# Designing a minibinder against a Kordiimonas MerR family regulator

A helical tyrosine, offering both an aromatic face and a hydroxyl, sits among lysines and arginines on the target, a MerR family transcriptional regulator from Kordiimonas.

Target sequence: MTTAIRIGEVADRVGLPQKTIRYYEDIGLVTPLRSDNGFRYFREKDIQTLMLIKSARDFGFSIAQCKDLLGMLDGAERSNVLFKEFTIAHLKQLEDKIRRLTTAYERLHEVANSCSDDEETSCTILELMVKVPTEGNLNNIQSVNDLNLI

Starting minibinder, 82 residues: DEEDEEDEEELSEEGKIAIEVLEEMKSNGYSAQEIFSFMMAFLKEYGIEIDEEEYDILTDIAINDMNPEDLIRVFRVIMRRQ

In silico complex, binder last:
Amino acid sequence: MTTAIRIGEVADRVGLPQKTIRYYEDIGLVTPLRSDNGFRYFREKDIQTLMLIKSARDFGFSIAQCKDLLGMLDGAERSNVLFKEFTIAHLKQLEDKIRRLTTAYERLHEVANSCSDDEETSCTILELMVKVPTEGNLNNIQSVNDLNLI
Amino acid sequence: DEEDEEDEEELSEEGKIAIEVLEEMKSNGYSAQEIFSFMMAFLKEYGIEIDEEEYDILTDIAINDMNPEDLIRVFRVIMRRQ
């Protein structure tokens, strides 16, 4: 026991479940050391890697994006500029997702309001929900501006 | 040491069969989403619960990475803990 801490202490320090740390190891995001007894040991570098992954996941980065981020930090070059560009690209993805969710929220809100109390026998919420994913006219969205008007 | 010994051996018969099917699906060119759908159906049929974090990781890999190999690796770990 000369240098590193075990998975239980790492989990507490980083704020991740132990099984999540094991999943990250299995998919190659972190590579802890093994003692003579076979126990996982996490050096400070490994702990910092896990903290970075946790923060990136909290910001909505995918596992693939976490792998890309870690690869940039392993490079010989300074990655501050590359990290900024990487983050800006992610912000654009988040903006697009927010627009799609806002559109979905507004459409569902309209559906809920169109099922008025006075026309109980004609509520069409189910029909509207089924049709939303099948309106093929969205495939004709050549103008990105039509999606951005919301 | 003890953590690694548990990892080395403990797929159930159901788990072994599921992994074989998933590997065959991957070899036959099924998408990550199709493999994920099979995983979810299997977990539901056998009453195997996963938590929100496990679900998030699986869906992320299936949808954003489209990486069947990592998807199967995570699933194998889930099955070993059963």

That tyrosine, Y23, meets binder helices 3 and 4, while the binder's acidic N-terminal loop reaches target R40. All structures and outcomes here come from computational prediction of the interface, not from measurement. Each mutant is made from, and compared with, the best design so far: the incumbent.

## D7Q and D60E

Problem: What follows from neutralizing a loop acid with D7Q and lengthening a helix 3 acid with D60E?

Solution: The pair is predicted to impair binding and is dropped. D7 formed a salt bridge with target R40; D60 formed one with target R57 and hydrogen-bonded to the target's I63 backbone. The mutant cannot be placed reliably, but either change could disturb these links.

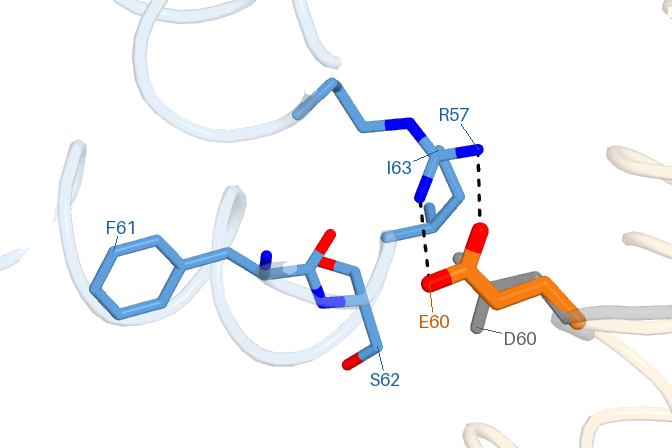
D60E beside target R57, F61, S62 and I63, with the old side chain gray, the new orange and target residues blue. Each close-up shows one of several predicted models, with close polar atoms joined by dashes; only those that persist from model to model count as bonds in the text.

## E2D and D65L

Problem: How does E2D in the loop fare alongside D65L in helix 3?

Solution: Predicted binding is impaired, so the incumbent stays. E2 only grazed target F39, whereas D65 lay against target I63 and A64, accepting a backbone hydrogen bond from A64. The new arrangement is uncertain, but leucine's side chain cannot make that bond.

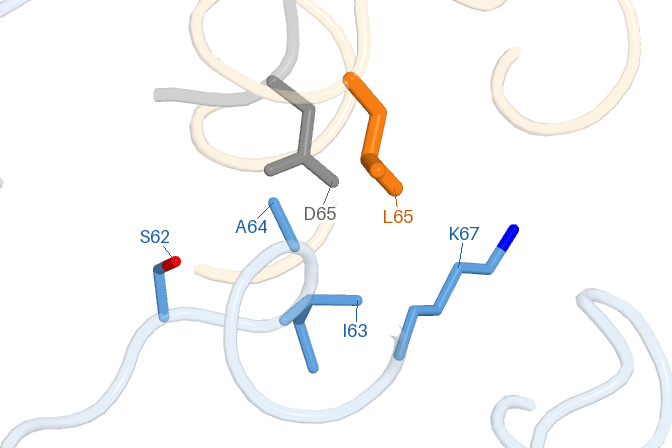
D65L with target S62, I63, A64 and K67.

## E54D and R73K

Problem: E54D in helix 3 and R73K in helix 4 both preserve charge. Do they matter?

Solution: They are predicted to improve binding and are kept. D54 gives up glutamate's packing but retains the salt bridge to target K19 and hydrogen bond to Y23. K73 rests against target D26, which arginine merely brushed, and binder E53 gains contact with target P17. Smaller side chains may fit better here.

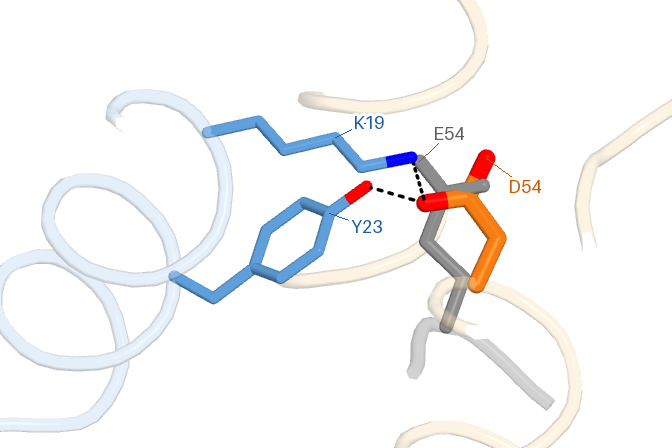
E54D with target K19 and Y23.

## D51L and N64T

Problem: What comes of D51L, just before helix 3, with N64T within it?

Solution: This mutant is predicted to impair binding severely and is discarded. D51 paired with target K19, and N64 touched target S62. No dependable model emerges, though losing the charge pair is a plausible cause.

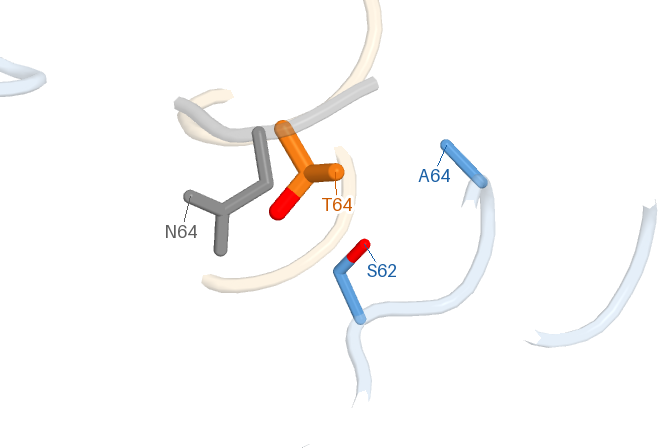
N64T, overlaid on the earlier pose, near target S62 and A64.

## D4T and D70Q

Problem: D4T in the loop and D70Q in helix 4 each remove a charge. What results?

Solution: Modelled binding is greatly impaired, and neither is kept. D4 contacted target R6, I7 and R40; D70 contacted target I27 and K67. The new pose is unresolved, but neutral side chains cannot replace the salt bridges to R6 and K67.

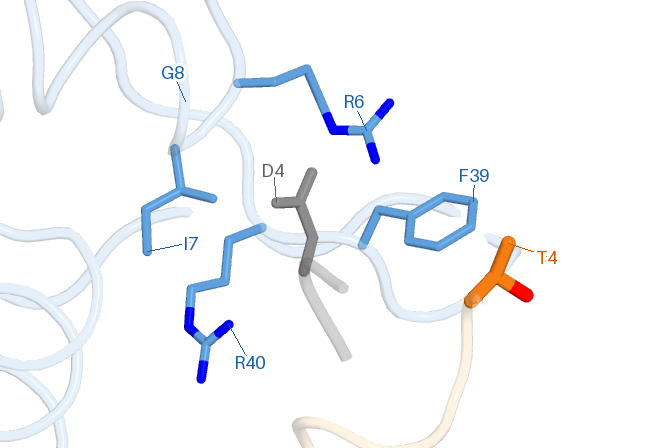
D4T, overlaid on the earlier pose, near target R6, I7, F39 and R40.

## E5I and K73H

Problem: What about E5I in the loop with K73H in helix 4?

Solution: These are predicted to impair binding, leaving the incumbent in place. E5 leaned on target F39, and K73 on target D26. The new contacts are unknown; a mostly neutral histidine may suit acidic D26 less well.

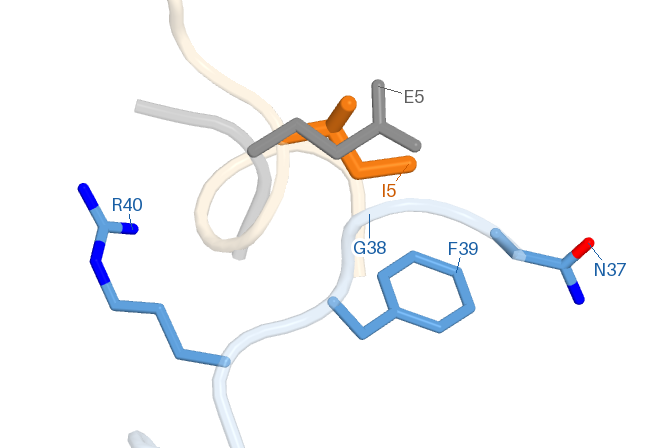
E5I with target N37, G38, F39 and R40.

## D54L and I63N

Problem: How does binder helix 3 respond to D54L and I63N?

Solution: Binding is expected to be impaired, and both are dropped. Leucine cannot reproduce D54's polar bonds to target K19 and Y23, while asparagine probably suits target V144 less than the binder's I63 did. No trustworthy pose is available to check either explanation.

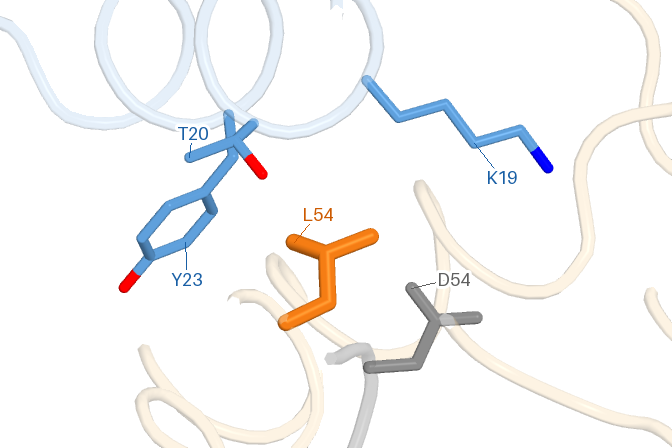
D54L with target K19, T20 and Y23.

## D1N, V77L and I78M

Problem: What happens when D1N at the N-terminus joins V77L and I78M in helix 4?

Solution: The trio is predicted to improve binding and enters the incumbent. L77 contacts target R22 and Y23, where valine met Y23 and D26; M78 maintains contact with Y23. N1 settles against target F39, previously only grazed. Binder D54 gains packing with Y23 and D7 bridges to target R34 and R40, although E5 leaves F39. A better fit around the tyrosine may contribute.

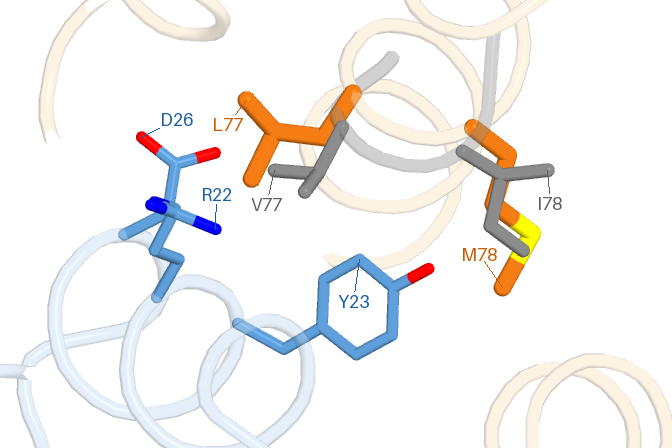
V77L and I78M with target R22, Y23 and D26.

## E5D and D56E

Problem: E5D shortens a loop acid and D56E lengthens one in helix 3. What is the effect?

Solution: Predicted binding improves, and both carry forward. Position 5 has no stable contact before or after, E56 just reaches target R57, and binder D7 loses its bridge to target R34. These contacts do not explain the gain.

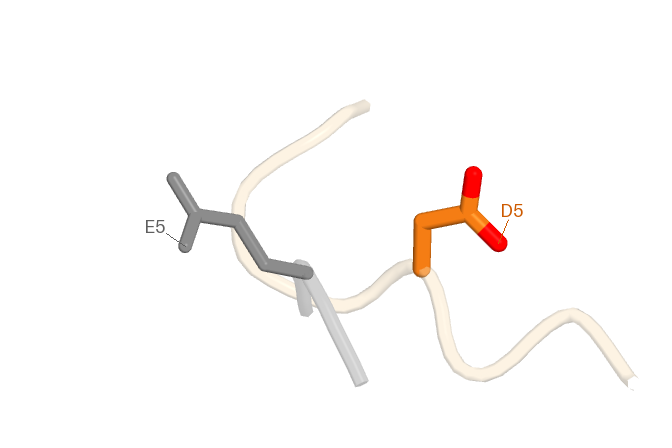
E5D, with no target residue near enough to draw.

## Y55N and K73Y

Problem: Y55N takes a ring from helix 3 and K73Y adds one to helix 4. How does that fare?

Solution: It is predicted to impair binding sharply and is rejected. Y55 had no lasting target contact, while K73 met target D26. With the pose undetermined, losing positive charge there is one possible reason, as with histidine.

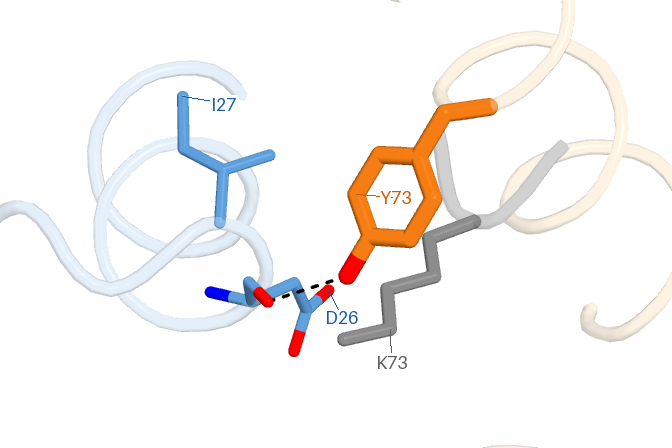
K73Y with target D26 and I27.

## F36Y and R81L

Problem: What do F36Y in helix 2 and R81L in helix 4 do?

Solution: Together they are predicted to improve binding, giving a new incumbent. R81 hydrogen-bonded to target Y23 but held a positive charge near target K19. L81 only skims this patch, so relief of repulsion may outweigh the lost bond. Position 36 stays off the interface, while binder E3 gains packing with target F39, and D4 and D5 gain bridges to target R6 and R22.

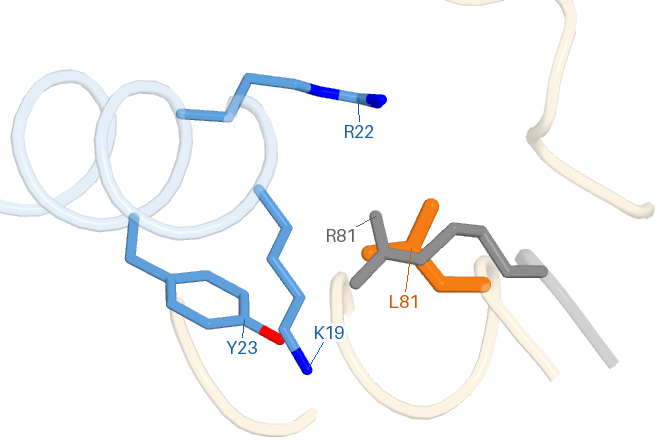
R81L with target K19, R22 and Y23.

## E2N and V21Q

Problem: What follows from E2N in the loop and V21Q in helix 1?

Solution: Predicted binding is essentially unchanged, so the incumbent remains. Neither position holds the target, before or after. The pose shifts, and among other rearrangements binder E9 replaces D5 in bridging to target R22.

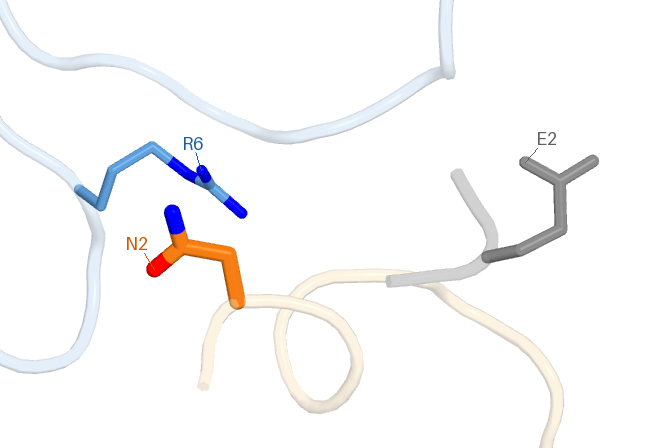
E2N near target R6, with the old binder overlaid on the new pose.

## N1V and Q33I

Problem: N1V at the terminus and Q33I in helix 2 both add hydrophobicity. What results?

Solution: The mutant is predicted to impair binding heavily and is set aside. N1 lay against target G38, and Q33 had no consistent partner. With no reliable pose, these sparse contacts leave the loss unexplained.

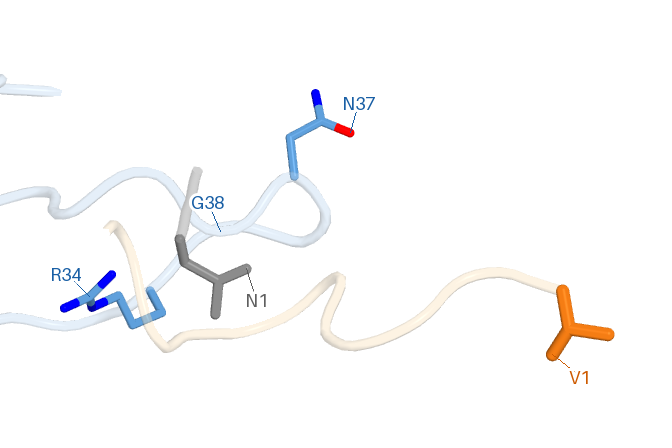
N1V, overlaid on the earlier pose, near target R34, N37 and G38.

## E8D and I61Y

Problem: How do E8D in the loop and I61Y in helix 3 perform?

Solution: Computed binding is strongly impaired; neither is retained. E8 bridged to target R22, and I61 nestled against target I63. Aspartate may fall short or tyrosine may crowd its neighbour, but the mutant's placement is uncertain.

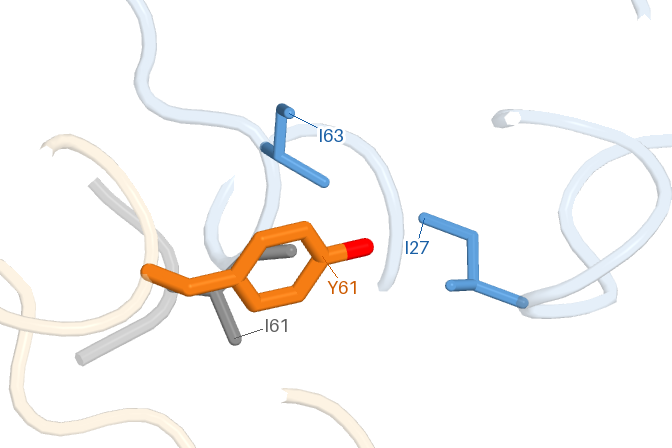
I61Y with target I27 and I63.

## D5E, E6L and D65G

Problem: What if loop changes D5E and E6L accompany D65G in helix 3?

Solution: They are predicted to impair binding greatly and are dropped. In the incumbent, D5 bridges to target R22 and R40, D65 bridges to target K67, and E6 has no steady partner. No clear pose emerges, but glycine forfeits a charge pair and may loosen the helix.

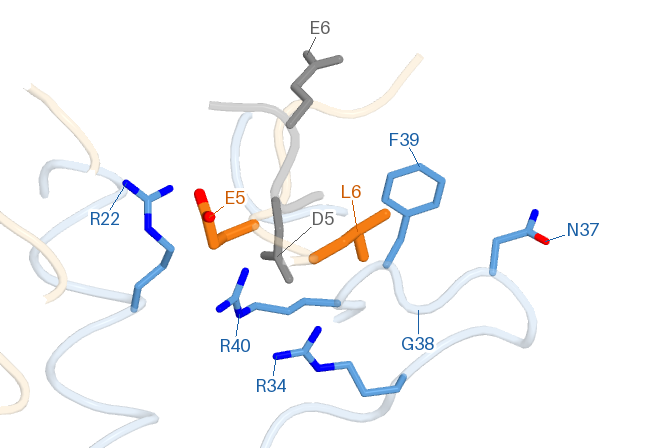
D5E and E6L with target R22, R34, F39 and R40.

## D4L, D70E and L81M

Problem: What comes of D4L in the loop with D70E and L81M in helix 4?

Solution: Predicted binding is severely impaired, and the incumbent stands. E70 keeps its contacts with target I27 and K67, and M81 gains packing with target K19 and Y23. L4, however, loses target R6, F39 and R40. The pose shifts, with binder D5 abandoning target R22 to partly replace D4. This suggests D4L is responsible, without isolating it.

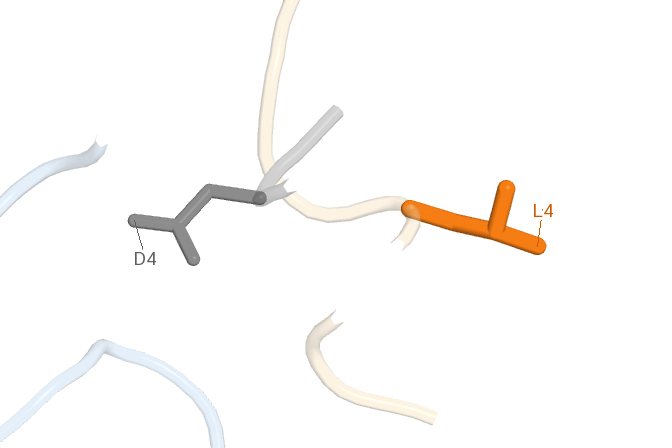
D4L, with the old binder overlaid on the new pose and no target residue near enough to draw.

## Y36F, I57A and D70P

Problem: How do Y36F, I57A and D70P, in helices 2, 3 and 4, combine?

Solution: They are predicted to impair binding badly and are discarded. Y36 had no stable target contact, I57 covered target Y23, and D70 bridged to target K67. The pose is unresolved; alanine probably sacrifices packing, while proline removes a charge and may distort the helix.

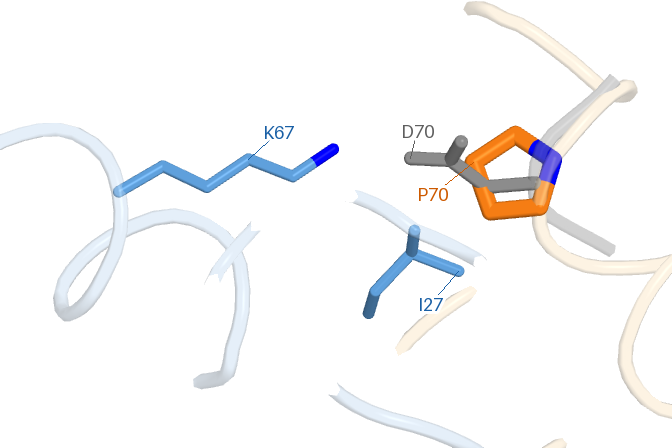
D70P, overlaid on the earlier pose, near target I27 and K67.

## D4R and D54W

Problem: What happens with D4R in the loop and D54W in helix 3?

Solution: Modelled binding is greatly impaired, so neither is adopted. D4 paired with target R6, and D54 with target K19. No convincing pose is found, but arginine likely repels R6, and tryptophan may crowd target Y23.

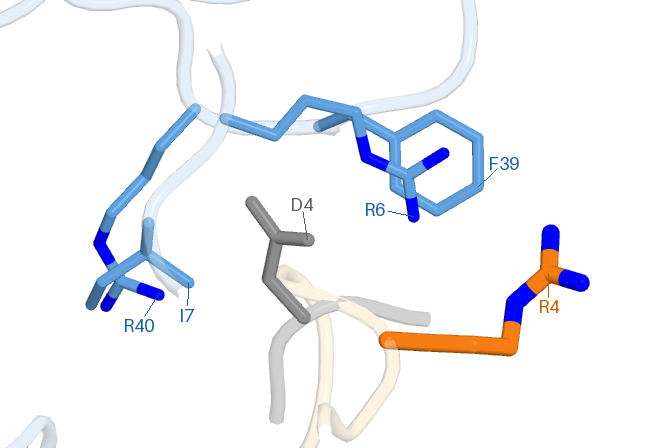
D4R with target R6, I7, F39 and R40.

## The final design

The overall best carries D1N, E5D, F36Y, E54D, D56E, R73K, V77L, I78M and R81L, and is predicted to bind far better than the start.

Final sequence: NEEDDEDEEELSEEGKIAIEVLEEMKSNGYSAQEIYSFMMAFLKEYGIEIDEEDYEILTDIAINDMNPEDLIKVFRLMMRLQ

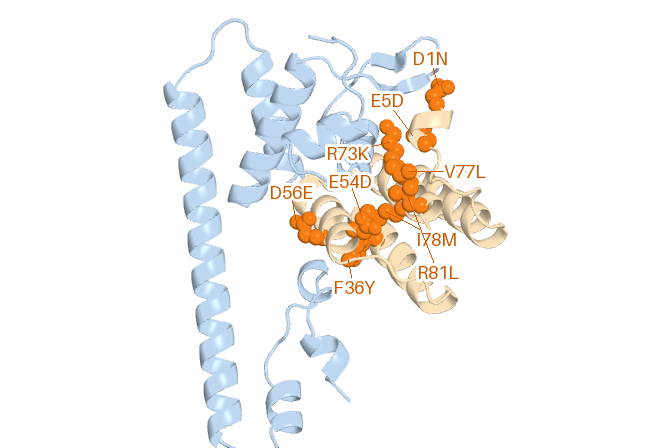
The final complex, with the target pale blue, the binder pale orange and side chains that differ from the start as orange spheres.

## What this target wants

The predictions favor hydrophobic packing around target Y23, supplied by binder I57, V74, L77 and M78, with D54 bonding to its hydroxyl. They also favor acids facing the target's bases: D4 at R6, D5 at R22 and R40, D7 and E8 at R22, D51 and D54 at K19, E56 and D60 at R57, and D65 and D70 at K67. Binder K73 complements target D26.

Because changes came in groups, individual preferences remain inferences. The predictions argue against removing the acids at binder positions 4, 54, 65 and 70, placing rings at 61 or 73, or holding a positive charge at 81 beside target K19.